Reshaping a small binder for glucosamine-6-phosphate deaminase

A phenylalanine on a helix of the target, glucosamine-6-phosphate deaminase from Exiguobacterium sibiricum, was the landmark of this site, with side chains from two helices of a 64-residue minibinder gathered around it. All structures and binding effects described here were computed, not measured, and may be mistaken.

Target sequence: MKWMIVEKAEELANVSYQLLKQEIVRHPEGLTIGLATGSSPLGVYEEWRKDRVDCRHVTTVNLDEYVGLSPDHPHSYHTFMQEHLFDAVDFKESYVPIGSTADPREESDRYEALVRQLGIDIQLLGIGSNGHIAFNEPGTPFDAKTHVTKLTESTRQANQRFFDRLEDVPTEAITMGIGTIMEAKKILLVASSERKAEAIRDMMEGPATTDCPATILQRHADVMVVLDEEAASLLSDEAKRTGRAAYTNFMK

Starting binder: MRNLPPAQKRAYQEFLERFKRVSPEKAERKFPDGEMTPEDQWRVEFYLADNPDDDDFEDIDDYF

Predicted structure:
Amino acid sequence: MKWMIVEKAEELANVSYQLLKQEIVRHPEGLTIGLATGSSPLGVYEEWRKDRVDCRHVTTVNLDEYVGLSPDHPHSYHTFMQEHLFDAVDFKESYVPIGSTADPREESDRYEALVRQLGIDIQLLGIGSNGHIAFNEPGTPFDAKTHVTKLTESTRQANQRFFDRLEDVPTEAITMGIGTIMEAKKILLVASSERKAEAIRDMMEGPATTDCPATILQRHADVMVVLDEEAASLLSDEAKRTGRAAYTNFMK
Amino acid sequence: MRNLPPAQKRAYQEFLERFKRVSPEKAERKFPDGEMTPEDQWRVEFYLADNPDDDDFEDIDDYF
């Protein structure tokens, strides 16, 4: 596991995007990039839109989608990706799990087979404050594949305000499993804010445990973690010095 | 602007009115026209998902 600690929050997105761009440029024959939703990737997608690098050889796959939402539903993760990236960047092909499927378990199996056939060259990840990755919450087996998972009560309550009827509120999601994610050749994890500091400490300096799904990344051969100072605030002094030095060397 | 269900429009309007009441200087800085872009709306959704009971907007700068 390698890591960088950037000096300013705006540098987090730029460094993270430059790492993705290196892979795009290095693989003119084609590559597959795993993409995420949430607040963490927003700055990365902004940098990507501004740069206008040629991506017509790039295939993308997303981590997850709500069950029951059509791709064009305003709250779907497909719509998030369309608005933030897919409208501005011409990819070879882009895949998001189909939440509106009549059979979510069959769609999970289809998506798992698709992802394995493509082979993810680099996976962009965020991290939850409890150490979750995608919808792989604490307790998820490390060998889990793409699957249907029940949303937490907290998640359903937060979503309820965005739907006219309670029956329209998603109760499940289709998510790439921890085992599926670990098959990516490279992992790029981005975290900012003090809210992530405990999860980052546990991921980097704690024991590997299913109680903190992100800790499995200790077993991956090629992980880069990009942090701001707040997200790194609970790391050891040695880890902080190493991460700051790595950022300085990257900027040379 | 996205073509949104009424519940989503109301949720964003209620958020903005509450934010203006609690932290008017931050609200004016983040939303100078009193309007939300589609990107702002997603940032608000992520904030509310992570902070369902927050009344003081302590972590709002993490999302904007």
């Amino acid at each position: 596991m390698k890591w960088m600690i950037v000096e300013k929050a705006e540098e987090l997105a730029n460094v993270s995007y430059q790492l993705l761009k290196q892979e795009i440029v290095r693989h003119p024959e084609g590559l597959t990039i795993g993409l995420a939703t949430g607040s963490s990737p927003l700055g990365v997608y902004e940098e990507w839109r501004k740069d206008r690098v040629d991506c017509r050889h790039v295939t993308t796959v997303n981590l997850d989608e709500y069950v029951g939402l059509s791709p064009d539903h305003p709250h779907s993760y497909h719509t998030f990706m369309q608005e933030h990236l897919f409208d501005a960047v011409d990819f070879k092909e882009s895949y998001v799990p189909i939440g509106s499927t009549a059979d979510p378990r069959e769609e999970s199996d289809r998506y798992e087979a698709l992802v394995r056939q493509l082979g993810i060259d680099i996976q962009l990840l965020g991290i939850g404050s409890n150490g979750h990755i995608a919808f792989n919450e604490p307790g998820t087996p490390f060998d889990a594949k793409t699957h249907v998972t029940k949303l937490t009560e907290s998640t359903r309550q937060a979503n309820q305000r965005f739907f006219d009827r309670l029956e329209d509120v998603p109760t499940e999601a289709i998510t790439m499993g921890i085992g599926t994610i670990m098959e990516a050749k490279k992992i790029l994890l981005v975290a900012s804010s003090e809210r992530k500091a405990e999860a980052i400490r546990d991921m980097m300096e704690g024991p590997a445990t299913t109680d903190c799904p992100a800790t499995i990344l200790q077993r991956h051969a090629d992980v880069m973690v990009v942090l701001d100072e707040e997200a790194a605030s609970l790391l050891s002094d040695e880890a902080k010095r190493t991460g700051r030095a790595a950022y300085t060397n990257f900027m040379k | 602007m996205r073509n949104l269900p009424p519940a989503q429009k109301r949720a964003y309007q209620e958020f903005l009115e509450r934010f203006k009441r609690v932290s008017p200087e931050k609200a004016e800085r983040k939303f100078p026209d009193g309007e939300m872009t589609p990107e702002d709306q997603w940032r608000v959704e992520f904030y509310l998902a992570d902070n369902p009971d927050d009344d003081d907007f302590e972590d709002i700068d993490d999302y904007f």

That phenylalanine, target Phe162, met Gln8, Ala11 and Tyr12 from the binder's first helix and Glu45 from its third. Binder Trp42 and Phe46 lay against target Phe80, and the fourth helix reached target Arg195. Each trial altered the incumbent, the best binder up to that point.

The first trial put lysine in place of Gln8, aspartate in place of Arg43 and arginine in place of Asp62. Against the target, this variant was predicted to perform worse than the incumbent. Gln8 had touched target Phe162, Arg43 had rested on target Leu42, and Asp62 had formed a hydrogen bond to target Ser193 and a salt bridge to Arg195. The variant could not be placed reliably. Repulsion between the new arginine and target Arg195 was plausible, but no single change could be blamed.

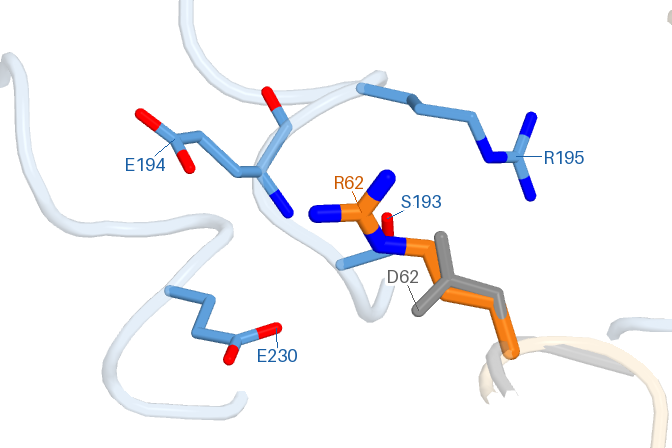
Arginine (orange) in place of binder Asp62 (gray), overlaid on the earlier pose, with target Ser193, Glu194, Arg195 and Glu230 in blue. These views use one predicted model apiece and draw its polar contacts as dashes; the text follows the consensus of the predictions, so the two can differ.

The second trial put tyrosine in place of Pro38, in the third helix. Predicted binding went up. Proline had only grazed target Glu83, whereas tyrosine lay against Glu83 and His84 and hydrogen-bonded to the Glu83 backbone. A long ring tipped with a hydroxyl apparently bridged a gap that proline could not. Binder Ala7 also gained contact with target Phe162, and Tyr38 was carried forward.

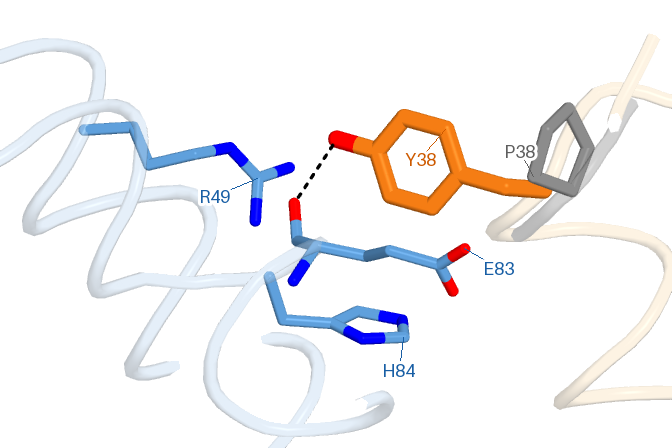
Tyrosine in place of binder Pro38, with target Arg49, Glu83 and His84.

The third trial combined alanine in place of Pro6, tyrosine in place of Ala7 and phenylalanine in place of Glu45. With these, the binder was expected to hold the target far less avidly. Pro6 had touched target Asp164, Ala7 had nestled against target Phe162, Phe163 and Asp164, and Glu45 had hydrogen-bonded to target His75. No dependable structure of the complex emerged, so crowding at binder position 7 and loss of that hydrogen bond remained conjectures.

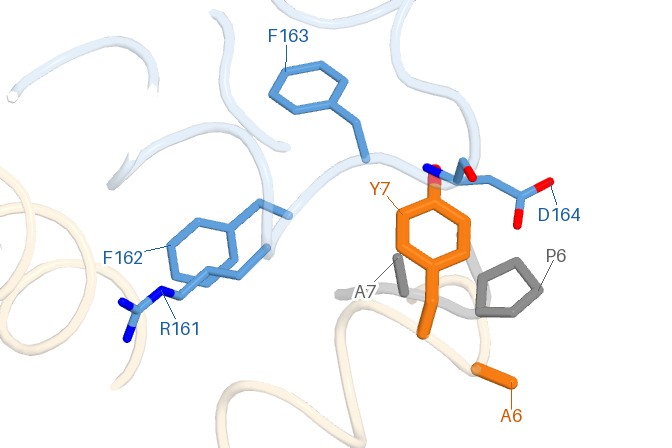
Tyrosine in place of binder Ala7 and alanine in place of Pro6, with target Arg161 through Asp164.

Next came valine in place of Arg2 and asparagine in place of both Phe46 and Tyr63. In this event, computed affinity decreased sharply. Arg2 had paired with target Glu83 and bonded to the Pro74 backbone. Phe46 had covered target Gly38, Ser39, Leu42 and Phe80, while Tyr63 had hydrogen-bonded to target Arg195. The variant's position was uncertain, but giving up a charge and both aromatic rings probably removed support across the interface.

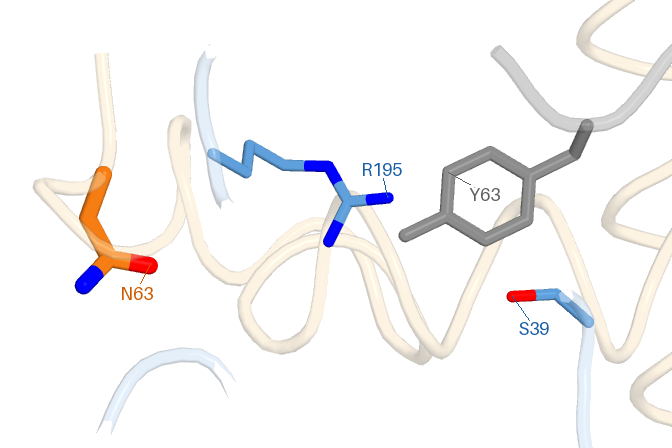
Asparagine in place of binder Tyr63, overlaid on the earlier pose, with target Ser39 and Arg195.

When methionine was introduced in place of Gln8 in the fifth trial, modelled binding improved. From the first helix, glutamine had reached only target Phe162. Methionine kept that contact and added target Pro74 and His75, suggesting that a flexible, nonpolar chain suited the space among these rings. Met8 joined Tyr38 in the incumbent.

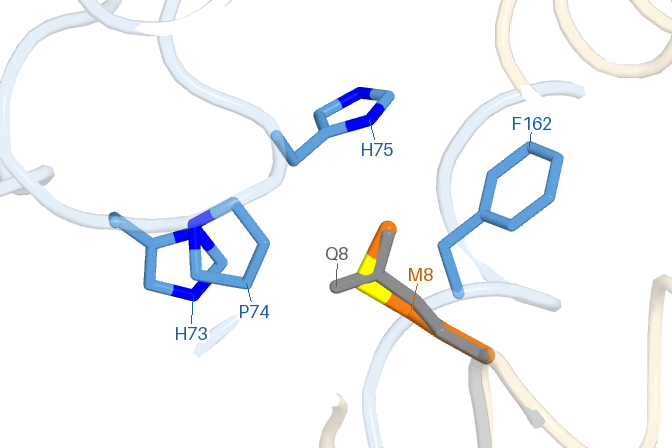
Methionine in place of binder Gln8, with target His73, Pro74, His75 and Phe162.

The sixth trial put tryptophan in place of Ala7, lysine in place of Tyr38 and histidine in place of Tyr63. In the prediction, this variant performed far worse than the incumbent. Tryptophan kept alanine's neighbors and bonded to the backbone of target Phe162, but the backbone hydrogen bond to target Asp164 disappeared. Lysine still touched target Glu83, without tyrosine's hydrogen bond or its reach to His84. Histidine scarcely met target Ser39 and made no bond to Arg195. The cost could not be divided among these losses.

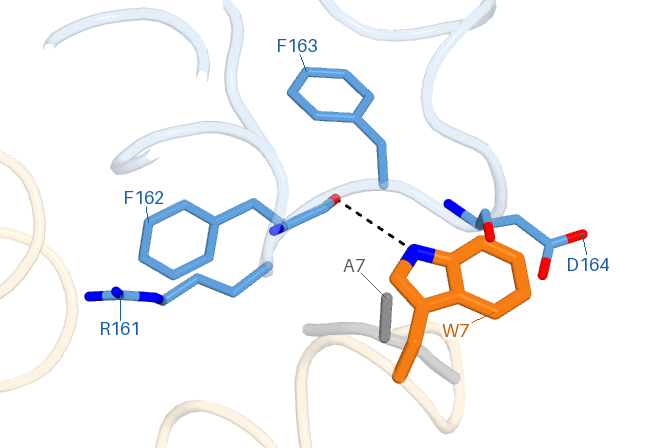
Tryptophan in place of binder Ala7, with target Arg161 through Asp164.

The seventh trial put asparagine in place of Pro6, and predicted binding went down. Proline had rested against target Asp164, which asparagine only brushed. Proline also restrains the backbone at the start of a helix, so it may have supplied rigidity as well as contact.

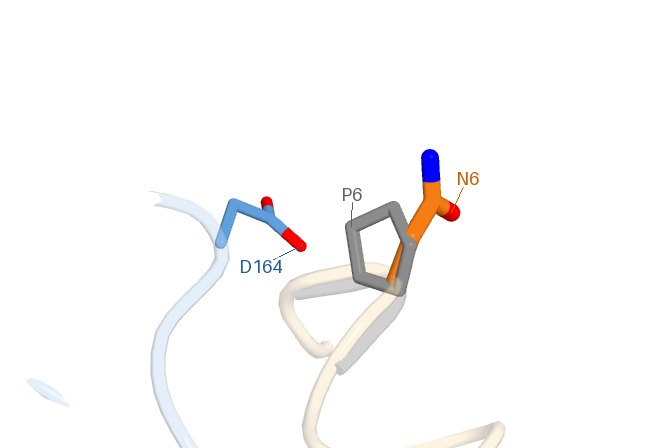
Asparagine in place of binder Pro6, with target Asp164.

With tryptophan in place of Glu45, the binder of the eighth trial was expected to bind less avidly. The large ring touched target His75, Asn159 and Phe162 but lacked glutamate's hydrogen bond to His75. Although binder Tyr12 picked up a bond to that histidine, binder Pro6 lost contact with target Asp164, as did binder Ala7 with target Phe162. The added bulk may have disturbed the seating of the first helix.

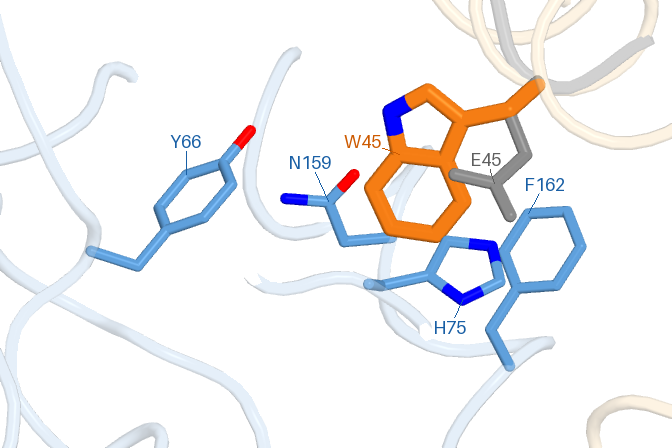
Tryptophan in place of binder Glu45, with target Tyr66, His75, Asn159 and Phe162.

The ninth trial put serine in place of Glu39, in the third helix, and computed affinity increased. A salt bridge to target Arg49 gave way to a hydrogen bond with target His84. Charged groups are costly to strip of water, and in the starting design this glutamate had also sat near the negative target Glu46, so a small neutral residue may have fitted more cheaply. Binder Ser39 was kept.

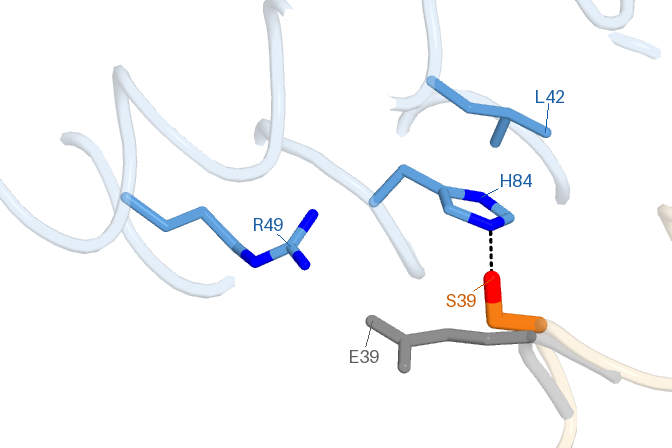
Serine in place of binder Glu39, with target Leu42, Arg49 and His84.

When tyrosine was introduced in place of Glu45 in the tenth trial, modelled binding weakened. Tyrosine traded the hydrogen bond with target His75 for bonds to target Tyr66 and Asn159, and it also reached Ala158. Elsewhere, binder Arg2 and Tyr38 lost their existing bonds to the target backbone, though Tyr38 found another, and binder Pro6 left target Asp164. The local gains seemed to be outweighed by the wider rearrangement.

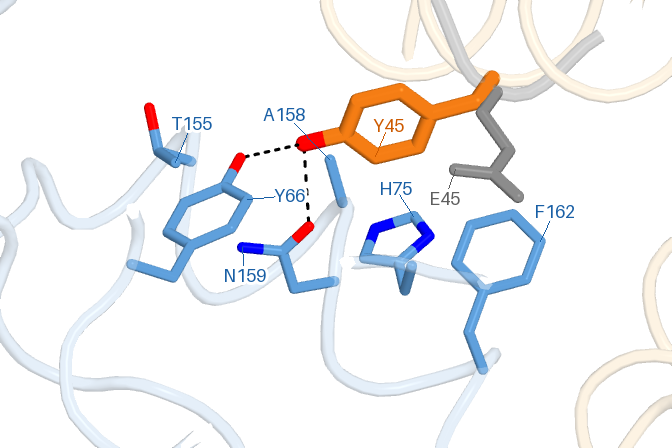
Tyrosine in place of binder Glu45, with target Tyr66, His75, Ala158, Asn159 and Phe162.

The eleventh trial put glutamine back in place of Met8. Against the target, this variant was predicted to fare worse than the incumbent. Contact with target Pro74 and His75 vanished, leaving only Phe162. This mirrored the fifth trial and supported the same explanation, so Met8 stayed.

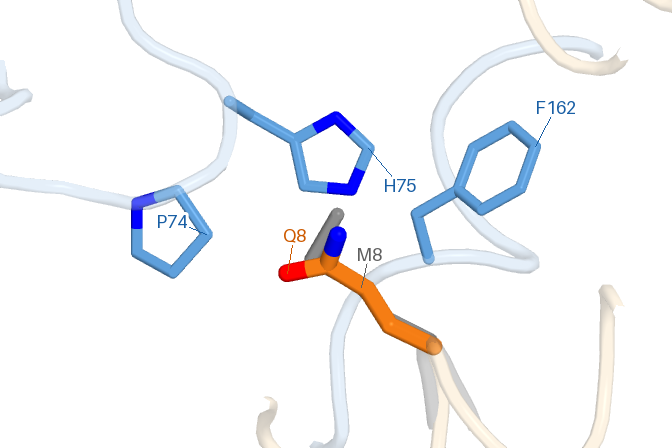
Glutamine in place of binder Met8, with target Pro74, His75 and Phe162.

The twelfth trial put methionine in place of Ala49, in the third helix. Predicted binding stayed about where it was. Alanine had hardly reached target Ala158, and methionine settled against it, but so small a patch perhaps only repaid the cost of ordering a flexible chain. The incumbent was retained.

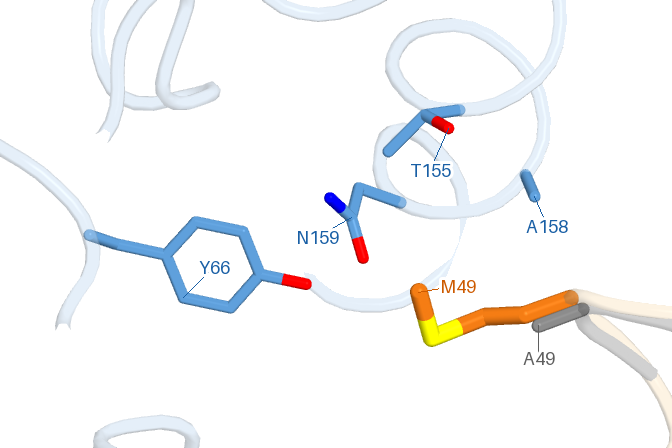
Methionine in place of binder Ala49, with target Tyr66, Thr155, Ala158 and Asn159.

With glutamate in place of both Pro6 and Met8, and serine in place of Tyr38, the next variant was expected to bind far less avidly. Glu6 found no lasting partner, and Glu8 kept target His75 but lost Pro74 and Phe162. Ser38 hydrogen-bonded to target Glu83 without replacing the ring's packing, while binder Arg2 lost its salt bridge to that residue. Together, the polar replacements appeared to strip away useful nonpolar contact.

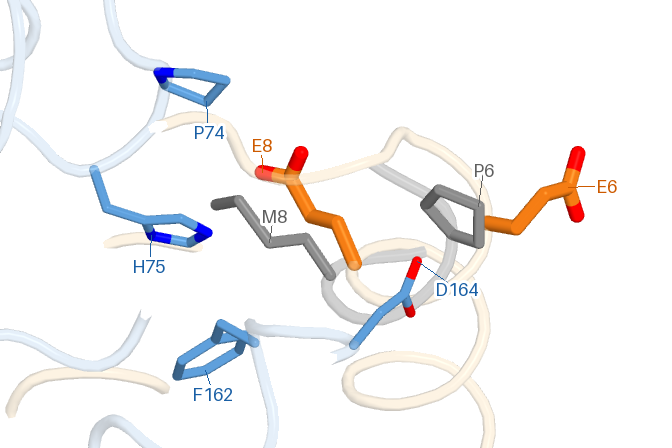
Glutamate in place of binder Met8 and Pro6, with target Pro74, His75, Phe162 and Asp164.

The fourteenth trial put threonine in place of Asp59, in the fourth helix, and computed affinity held roughly steady. Threonine still leaned on target Arg195 but could not form aspartate's salt bridge, which suggested that the charge pair added little. The change was not adopted.

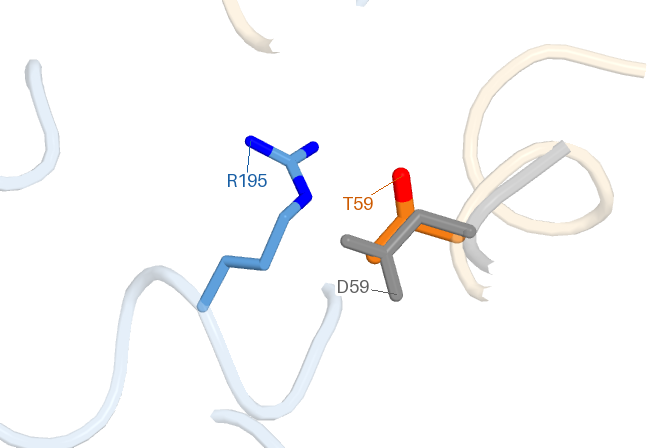
Threonine in place of binder Asp59, with target Arg195.

When glutamine was introduced in place of Glu45 in the fifteenth trial, modelled binding was left essentially unchanged. The similarly shaped amide preserved both the hydrogen bond to target His75 and the contact with Phe162, so the negative charge seemed dispensable. The incumbent kept its glutamate.

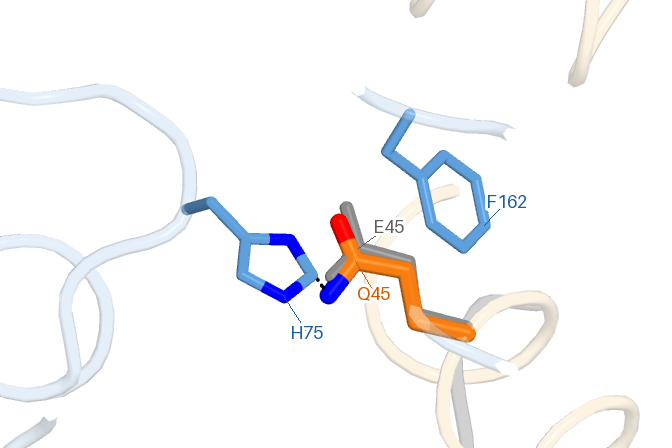
Glutamine in place of binder Glu45, with target His75 and Phe162.

The sixteenth trial combined valine in place of Ala11, tyrosine in place of Glu45 and methionine in place of Ala49. This variant was predicted to perform better than the incumbent. Valine kept alanine's contacts with target Arg161 and Phe162, tyrosine again bonded to target Tyr66 and Asn159, and methionine now spread over target Thr155, Ala158 and Asn159. Binder Tyr12 gained a hydrogen bond to target His75, and binder Met8 reached target Phe163.

Unlike the trials of tyrosine or tryptophan alone at position 45, this one left binder Pro6 against target Asp164. The neighboring changes may have helped the ring fit without unsettling the first helix, although valine was never tested alone and the credit could not be assigned. All three were carried forward.

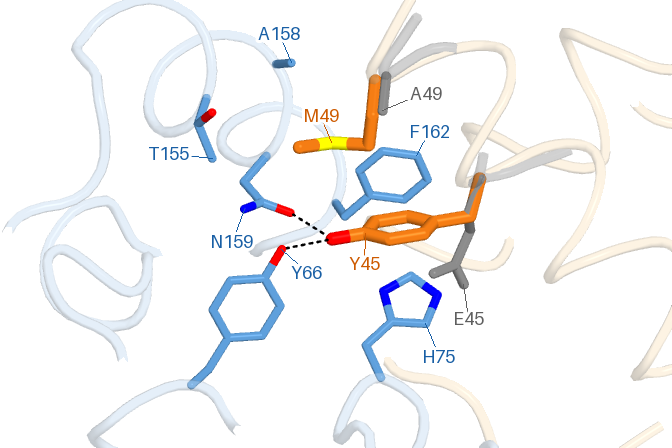
Tyrosine in place of binder Glu45 and methionine in place of Ala49, with target Tyr66, His75, Thr155, Ala158, Asn159 and Phe162.

The seventeenth trial put phenylalanine in place of Tyr63, and predicted binding went down. Tyrosine had touched target Ser39 and hydrogen-bonded to target Arg195, while phenylalanine held no stable contact. Binder Asp62 also lost its bond to target Ser193. Since the two rings differ only by a hydroxyl, that group probably helped moor the fourth helix.

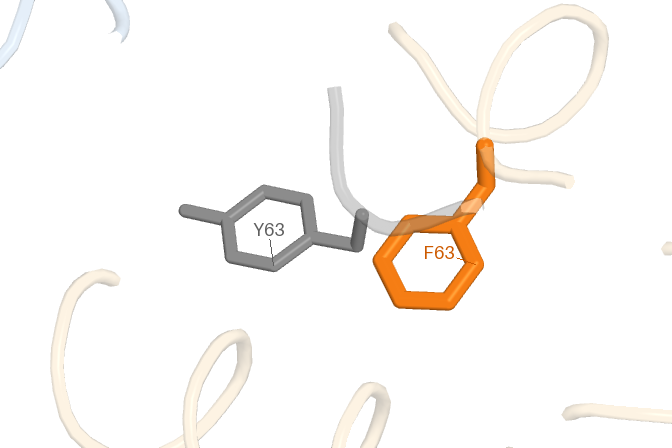
Phenylalanine in place of binder Tyr63, with the earlier binder overlaid on the new pose and no target residue near enough to draw.

The best design overall came from the sixteenth trial and was predicted to bind far better than the start. It carried Met8, Val11, Tyr38, Ser39, Tyr45 and Met49.

Final binder: MRNLPPAMKRVYQEFLERFKRVSPEKAERKFPDGEMTYSDQWRVYFYLMDNPDDDDFEDIDDYF

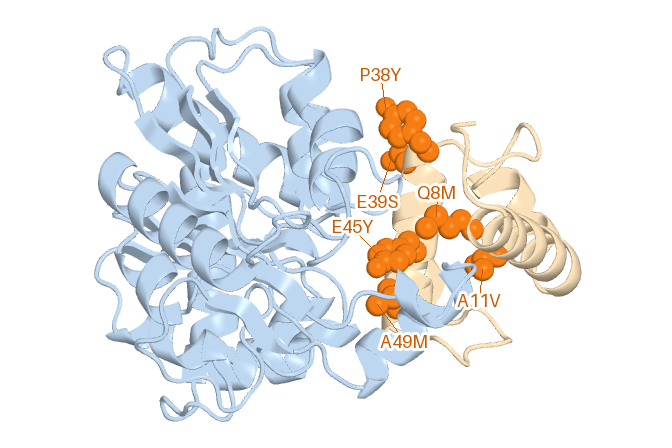
The final complex, with the target in pale blue, the binder in pale orange and side chains that differ from the start as orange spheres.

The predictions favored a binder that surrounded target Phe162, Pro74 and His75 with largely nonpolar side chains, notably methionine at position 8, while keeping Pro6 against target Asp164. Beside target Glu83 and His84, they preferred tyrosine at binder position 38 and a small, neutral serine at 39. The binder's aromatic Trp42 and Phe46 covered target Phe80, though neither was tested alone, and position 63 did best with tyrosine's hydroxyl reaching target Arg195. Binder position 45 accepted glutamate or glutamine, and tyrosine paid off there only in company with Val11 and Met49.

The predictions disfavored introducing a bulky ring at binder position 45 on its own, putting polar or charged residues at 8, and giving up Pro6 or Tyr63. The salt bridges from binder positions 39 and 59 appeared expendable, and new contacts seemed most useful when they left the rest of the interface in place.